User: What is the target?

Reply: A thioredoxin-dependent peroxiredoxin from Actinomycetes, possibly just one domain of it. Enzymes of this family reduce peroxides.

User: I have its sequence and that of a 73-residue minibinder.

Target: MLEIGSSAPDITLEDTEGKTVRLSGYQGQGPVLIYFMRSATCPVCNRHVQDLVRSELDGVRVLIAVPADRQEAARWKAKRRVPFTVLVGRPHDEVGLARKVFGSMQQSGSILIDAQGIVRHAHGATMPTAGYDKKGITAAVQALRTGV

Starting binder: GLVFNDDDRKFIRKFVKLFLAENPGEEGKEKLQYIILDGQEKQLKNVDDEKEWEELVDYHYRVMEYVEELLAQ

Structure prediction before any mutation:
């Protein structure tokens, strides 16, 4: 995983509509949280996305990374009415989320990048239930709000 | 709908114990997780009804929570 306090890598990706998304493009626009799904069909990951929708993280831009091709990710986003930008191109590899069990088990996790492009939260897990650190995300967002 | 209960917990405990006896170590724990998730995902791909899908997602989430609890012991 990325180290807290390090600069986030300047990754260029696409969203489900084929629009180019560059992570450094969010610098100066506020913090960005990226949740990395194990798969679009994983019940655990889907439950976590539902929780992110309900969480109302004011002032935080939420992105979802799905390890699927653009068409599959777009169908998932539409069917589940996911309001967030959905990223393809496997950004999992760039942030150190491995594939386990001979490539069959994609790790899930999250990163929070502040407005200066610095990593303020980074988490990854092989078990999908452990891949959503809500307590850590909440604490990191609170710290940004208070300037700590 | 489908409710995660004590009969499910008893079944999962037995299945996990038997599986890890044949597949020890961290590799076995990872294989177990894959097998369970693979079955869950195959089931969910065949569900078109939104309410049924949401109920199955919740049920399967609770299954994985319990499996994680067992593997942490």
């Amino acid at each position: 995983m990325l180290e807290i306090g390090s600069s986030a890598p300047d990754i260029t990706l696409e969203d489900t509509e084929g629009k180019t998304v560059r992570l450094s493009g969010y610098q100066g626009q506020g913090p960005v949280l990226i949740y990395f799904m194990r798969s679009a069909t994983c019940p655990v990951c889907n439950r976590h996305v539902q929780d992110l929708v309900r969480s109302e993280l004011d002032g935080v831009r939420v992105l979802i990374a799905v390890p699927a091709d653009r068409q599959e990710a777009a169908r998932w986003k539409a069917k589940r009415r996911v309001p967030f930008t959905v990223l393809v191109g496997r950004p999992h590899d760039e942030v150190g989320l491995a594939r386990k069990v001979f490539g069959s088990m994609q790790q899930s996790g999250s990163i929070l990048i502040d407005a200066q492009g610095i990593v303020r939260h980074a988490h990854g897990a092989t078990m999908p239930t452990a891949g959503y650190d809500k307590k850590g995300i909440t604490a990191a967002v609170q710290a940004l709000r208070t300037g700590v | 709908g489908l409710v995660f209960n004590d009969d499910d917990r008893k079944f999962i405990r037995k299945f996990v114990k038997l599986f890890l006896a044949e597949n020890p170590g961290e590799e076995g724990k990872e294989k177990l997780q894959y097998i369970i998730l693979d079955g869950q995902e195959k089931q969910l791909k065949n569900v078109d009804d939104e309410k049924e899908w949401e109920e199955l997602v919740d049920y399967h989430y609770r299954v994985m929570e319990y499996v994680e609890e067992l593997l942490a012991q």

Where do they meet?

Reply: The binder's second and third helices cover the target's Arg38 to Arg47 stretch, with Lys79 and Arg80 on one side and Met105, Met127 and Pro128 on the other. Every structure and binding outcome here is computed, and none is measured. Each mutant is compared with the template, the best design up to that point.

User: Any binding penalty from Asn46Lys with Glu50Asp?

Reply: None; the prediction is a bonus, and this mutant becomes the template. On binder helix 3, Glu50 pairs only with the target's Arg80, whereas the shorter Asp forms salt bridges with Lys79, Arg80 and Arg81. Binder position 46, on helix 2, makes no steady contact either way. A better fit to that basic cluster is the likely reason, though the edits are not separated.

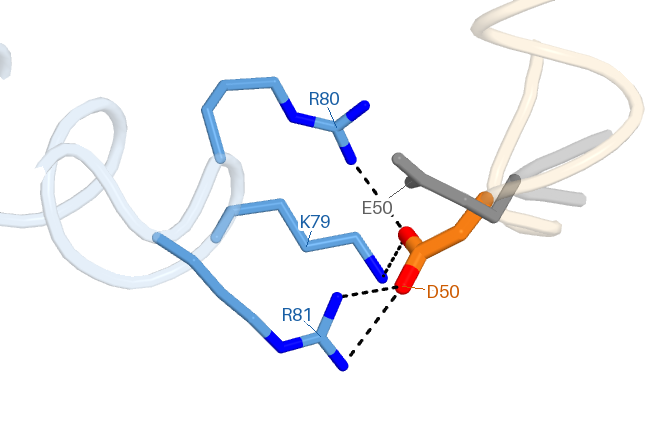
Glu50Asp beside Lys79, Arg80 and Arg81, with the old side chain gray, the new one orange and target residues blue. Only one of the repeated predictions is pictured each time, with dashes for its possible hydrogen bonds; some don't hold up in repeat predictions, and the text doesn't count them.

User: In the model, do Asp48Glu, Arg62Val and Glu68Ala tighten or loosen the complex?

Reply: Neither; the modelled complex is about as tight, so the template stays. Binder loop residue 48 keeps its backbone hydrogen bond to the target's Lys79. On helix 3, Val62 removes a positive charge near the target's Arg47, while Ala68 touches Thr129 but cannot hydrogen-bond to it. Gain and loss may cancel.

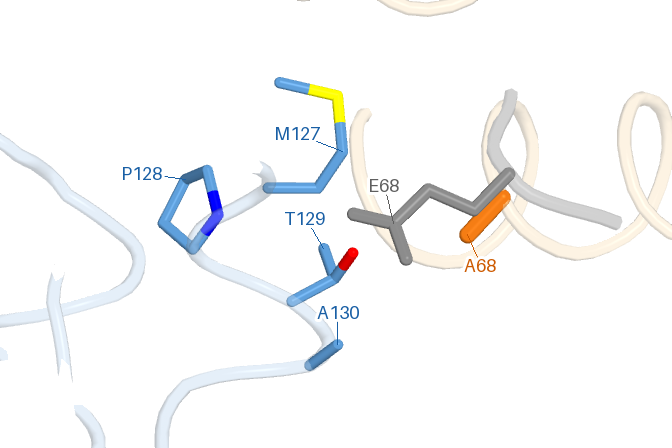
Glu68Ala near the target's Met127, Pro128 and Thr129.

User: Weaker or stronger: the binder with Tyr34Met and Glu41His?

Reply: Much weaker, by prediction. On binder helix 2, Glu41 forms a salt bridge with the target's Arg38 and hydrogen bonds with Ser39 and Thr41; His merely rests against Thr41. Met34 keeps Tyr's contact with the target's Met105 and adds Gly103 and Ser104, so the lost polar network is the likelier cause.

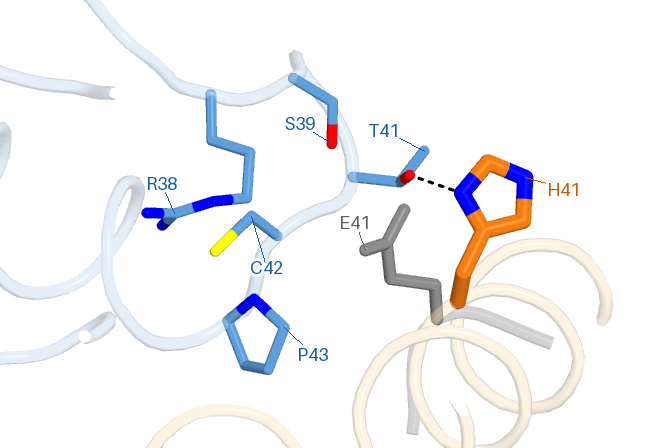
Glu41His facing the target's Arg38, Ser39 and Thr41.

User: Is there a penalty for Glu30Ser with Leu44Asn?

Reply: Yes, a large predicted one. Both sit on binder helix 2. Ser30 gives up a salt bridge to the target's Lys100, and polar Asn44 only grazes Pro43, whose nonpolar ring Leu covers. Either loss could matter.

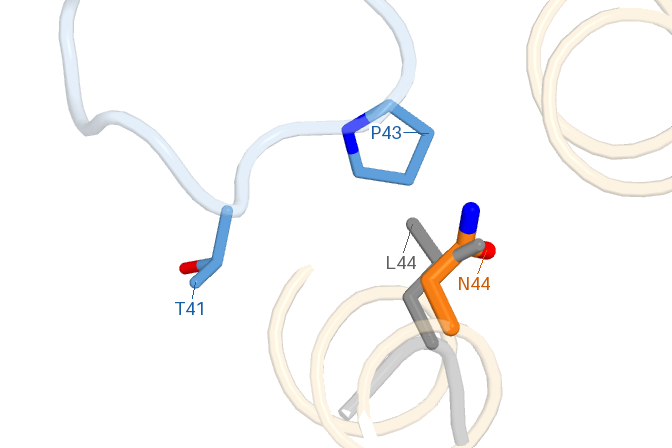
Leu44Asn beside the target's Thr41 and Pro43.

User: Do Lys45His and Met64Leu tighten or loosen the complex?

Reply: They loosen the modelled complex greatly. On binder helix 2, Lys45 lies against the target's Thr41, which His hardly reaches. On helix 3, Leu64 keeps Met's contact with Val44 and adds Thr129. These modest shifts do not explain so large a drop.

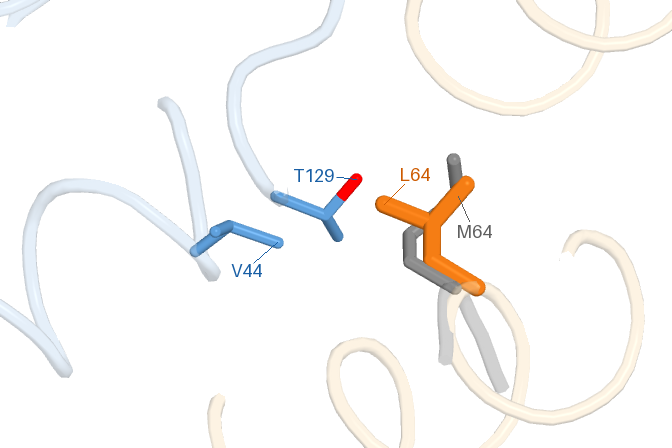
Met64Leu near the target's Val44 and Thr129.

User: Weaker or stronger with Tyr34Asn, Leu44Asp and Glu68Asp?

Reply: Weaker, as computed. The binder's Asn34 still touches the target's Met105 and adds hydrogen bonds to Arg38 and the Gly103 backbone, while Asp68 holds Thr129 as Glu does. But Asp44 trades Pro43 for a backbone hydrogen bond to Arg80, and binder residues 48 and 50 lose bonds to Lys79. The new polar contacts apparently do not make up for this.

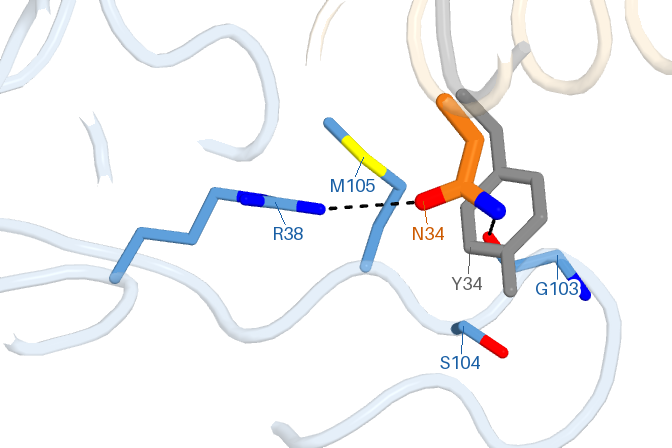
Tyr34Asn among the target's Arg38, Gly103 and Met105.

User: Any cost to Lys31Leu, Glu54Asp and His60Asp?

Reply: None; binding is predicted to improve, and all three enter the template. On binder helix 3, Asp54 makes a hydrogen bond to the target's Gln50 that Glu lacks, and Asp60 sits against Pro43 as His does. Position 31, on helix 2, has no steady contact before or after. The binder's Val57, Tyr61 and Met64 also gain contacts, so helix 3 may seat better, but no single edit can be credited.

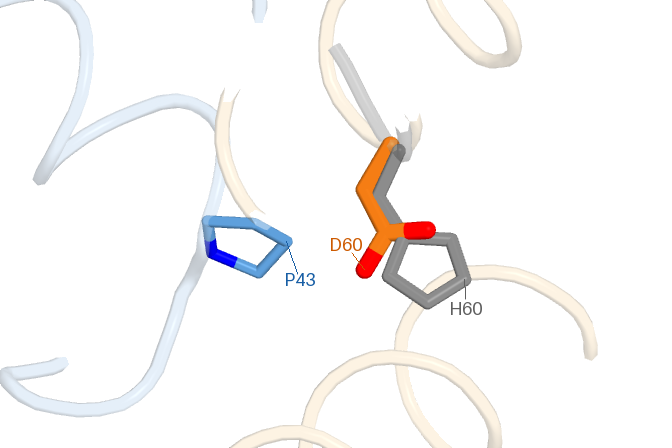
His60Asp next to the target's Pro43.

User: Tighter or looser with Arg62Tyr and Glu65Lys?

Reply: Neither in the model, and the template stands. On binder helix 3, Tyr62 removes the like charge near the target's Arg47 but scarcely touches it. Lys65 meets Thr129 more fully than Glu, while the binder's Tyr61, Met64 and Glu68 each lose contact in that region. Again, removing Arg62 comes with no net gain.

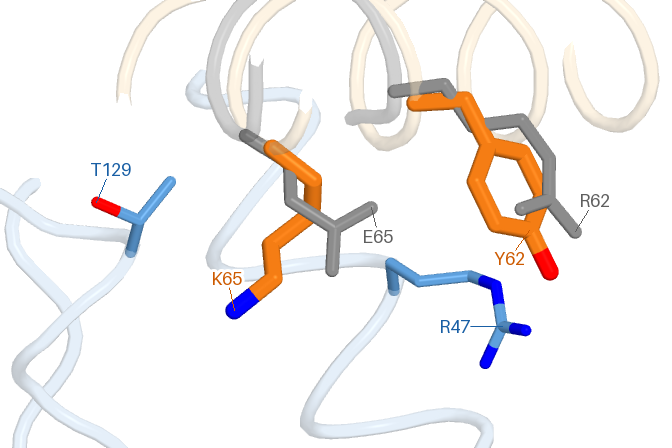
Arg62Tyr and Glu65Lys with the target's Arg47 and Thr129.

User: Weaker or stronger: the binder with Asp8Ser and Gln33Ile?

Reply: Stronger, by prediction, making this the new template. On binder helix 2, Gln33 only brushes the target's Met127 and Pro128; Ile nestles against both and Met105. A nonpolar side chain suits that greasy patch and probably explains the gain, although Ser8 comes with it, on helix 1, where neither residue makes steady contact.

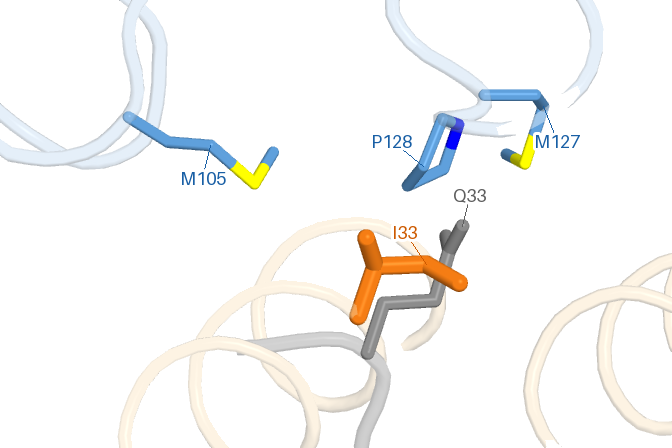
Gln33Ile against the target's Met105, Met127 and Pro128.

User: Do Leu44Phe and Glu65Ala carry a penalty?

Reply: Yes, a heavy one in the model. The binder's Phe44 extends beyond the target's Pro43 to Thr41 and Asn46, while binder Val57 loses its contact with that Asn46. Position 65 only skims Thr129 either way. The ring may crowd the site; touching more residues need not mean fitting better.

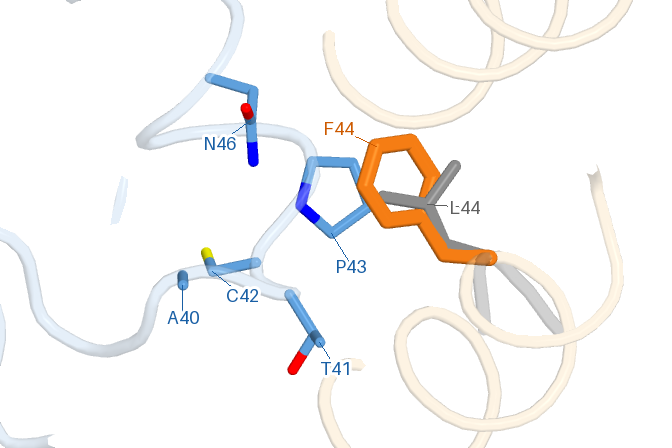
Leu44Phe beside the target's Thr41, Pro43 and Asn46.

User: Do Asp50Tyr and Asp58Glu tighten or loosen things?

Reply: Neither; predicted binding is about level, so the template is kept. The binder's Tyr50 gives up its salt bridges but lies along the target's Lys79 and Arg80 and hydrogen-bonds to the Lys79 backbone, which may compensate. On helix 3, Glu58 preserves the salt bridge to Arg47.

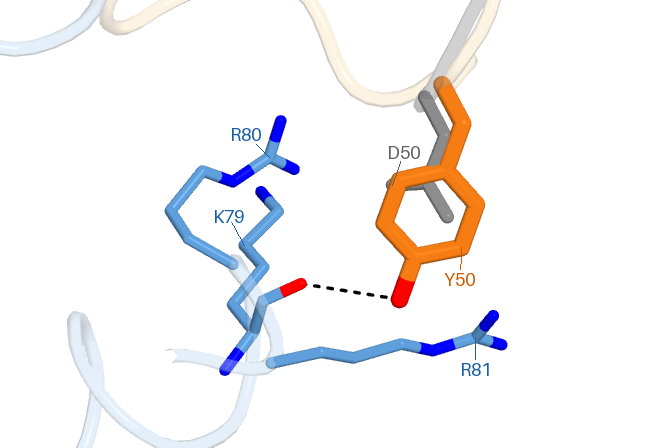
Asp50Tyr with the target's Lys79, Arg80 and Arg81.

User: Weaker or stronger with Ile33Pro and Val57Glu?

Reply: Far weaker, as modelled. The binder's Pro33 loses the target's Met105, and proline tends to disrupt a helix. Glu57 keeps Val's contacts with Pro43, Asn46 and Arg47 and adds a hydrogen bond to the Arg47 backbone, but puts a charge in a closely packed spot. Either could be responsible.

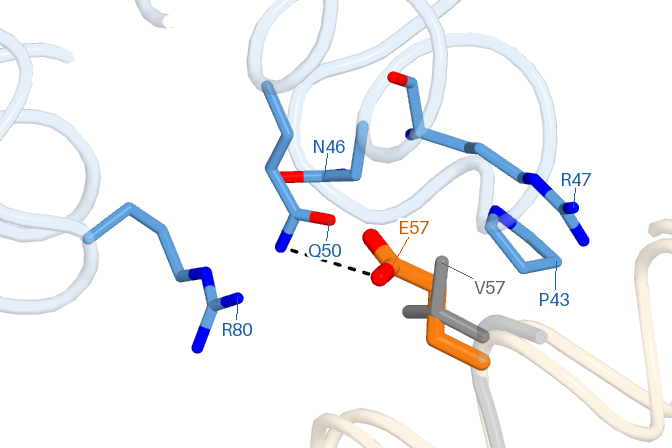
Val57Glu near the target's Pro43, Asn46 and Arg47.

User: Any penalty from Leu31Asp with Glu41Lys?

Reply: Yes, a large one is predicted. The binder's Lys41 still touches the target's Thr41, but loses the salt bridge and hydrogen bonds and brings a positive charge toward Arg38. Asp31 gives up only a faint contact with Val101, so position 41 is the main suspect.

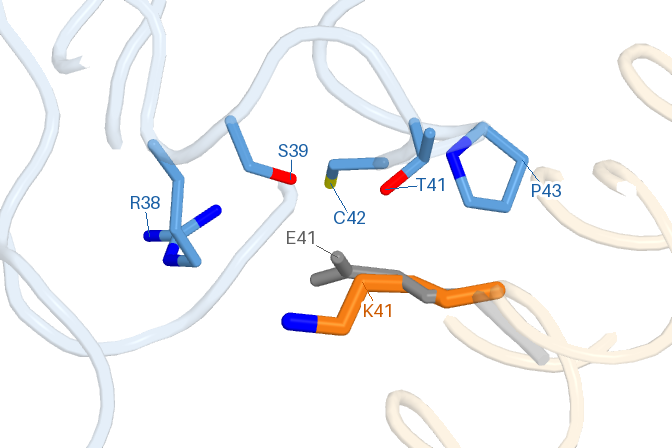
Glu41Lys facing the target's Arg38, Ser39 and Thr41.

User: Do Tyr34Asp, Lys45Glu and Asp50Glu tighten or loosen the complex?

Reply: They loosen it in the model. The binder's Asp34 hydrogen-bonds to the target's Ser104 and touches Gly103, but leaves Val101 and Met105. Glu45 still meets Thr41, and Glu50 pairs with Arg80 alone. The binder's Glu41 also loses its bridge to Arg38, so the cost may be shared.

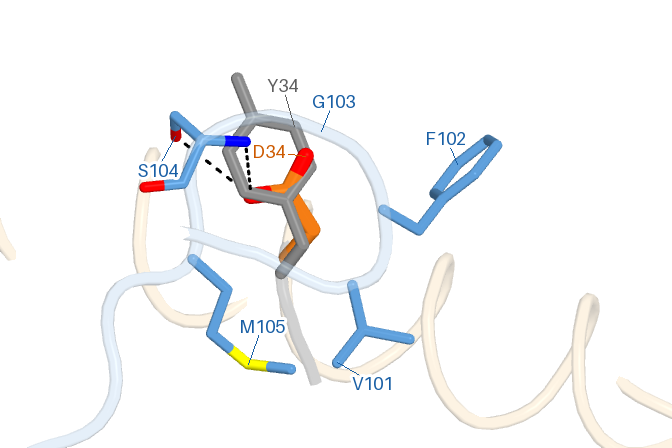
Tyr34Asp along the target's loop from Val101 to Met105.

User: Weaker or stronger with Glu41Lys, Tyr61Arg and Leu71Ser?

Reply: Much weaker, computationally. The binder's Lys41 again loses the polar network. On helix 3, Arg61 stays against the target's Val44 and Arg47, but loses Thr129 and sets like charges together, while Ser71 lets go of Met127. All three plausibly contribute.

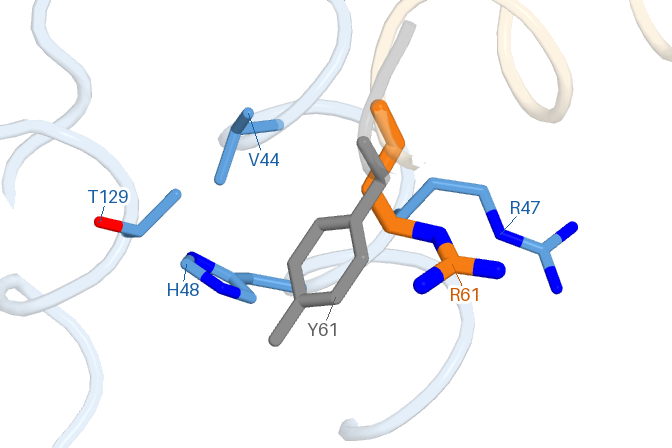
Tyr61Arg near the target's Val44, Arg47 and Thr129.

User: Is there a cost to Leu31Met, Glu41Phe and Leu44Tyr?

Reply: Yes, a large predicted cost. The binder's Met31 meets the target's Val101 more fully, and Tyr44 adds Thr41 to its Pro43 contact. Phe41 lies across Ser39 to Pro43 without Glu's salt bridge or hydrogen bonds. Extra bulk apparently cannot replace them.

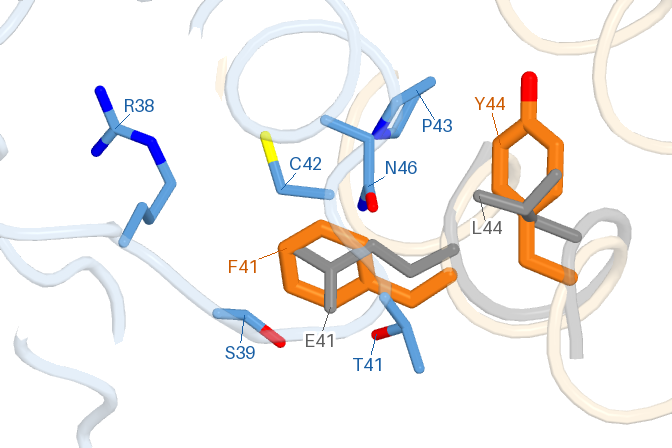
Glu41Phe and Leu44Tyr by the target's Arg38, Ser39, Thr41 and Pro43.

User: Which design is best overall?

Reply: The template carrying Asp8Ser, Lys31Leu, Gln33Ile, Asn46Lys, Glu50Asp, Glu54Asp and His60Asp. It is predicted to bind far better than the start, with a confidently modelled interface.

Its sequence: GLVFNDDSRKFIRKFVKLFLAENPGEEGKELLIYIILDGQEKQLKKVDDDKEWDELVDYDYRVMEYVEELLAQ

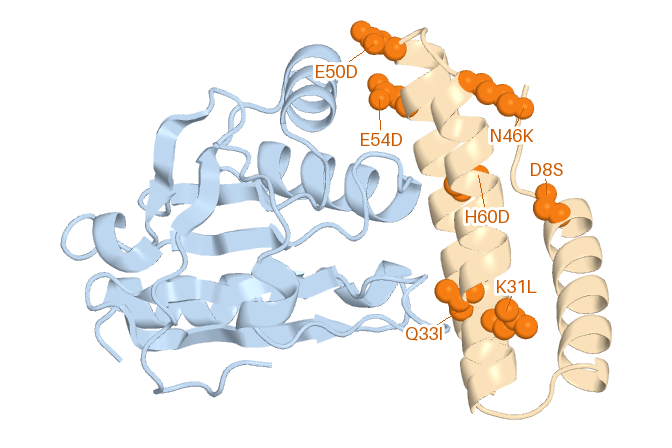
The final complex, with the target pale blue, the binder pale orange and side chains that differ from the start as orange spheres.

User: So what does this target want from a binder?

Reply: The predictions favor Glu at binder position 41, bonded to the target's Arg38, Ser39 and Thr41. They favor nonpolar contacts around it: Leu44 and Val57 on the target's Pro43, Tyr61 and Met64 on Val44, and Ile33, Tyr34 and Leu37 in the region of Met105. At the edges, the binder's Asp50 suits the target's Lys79 to Arg81 cluster, though Tyr seems tolerated; an acid at 58 pairs with Arg47, and Asp54 reaches Gln50.

They disfavor His, Lys or Phe at binder position 41, polar or aromatic residues at 44, small polar ones at 34, proline at 33, and charges at 57 or 61. Since every edit comes with others, the recurring patterns at 41 and 44 are the firmest of these inferences.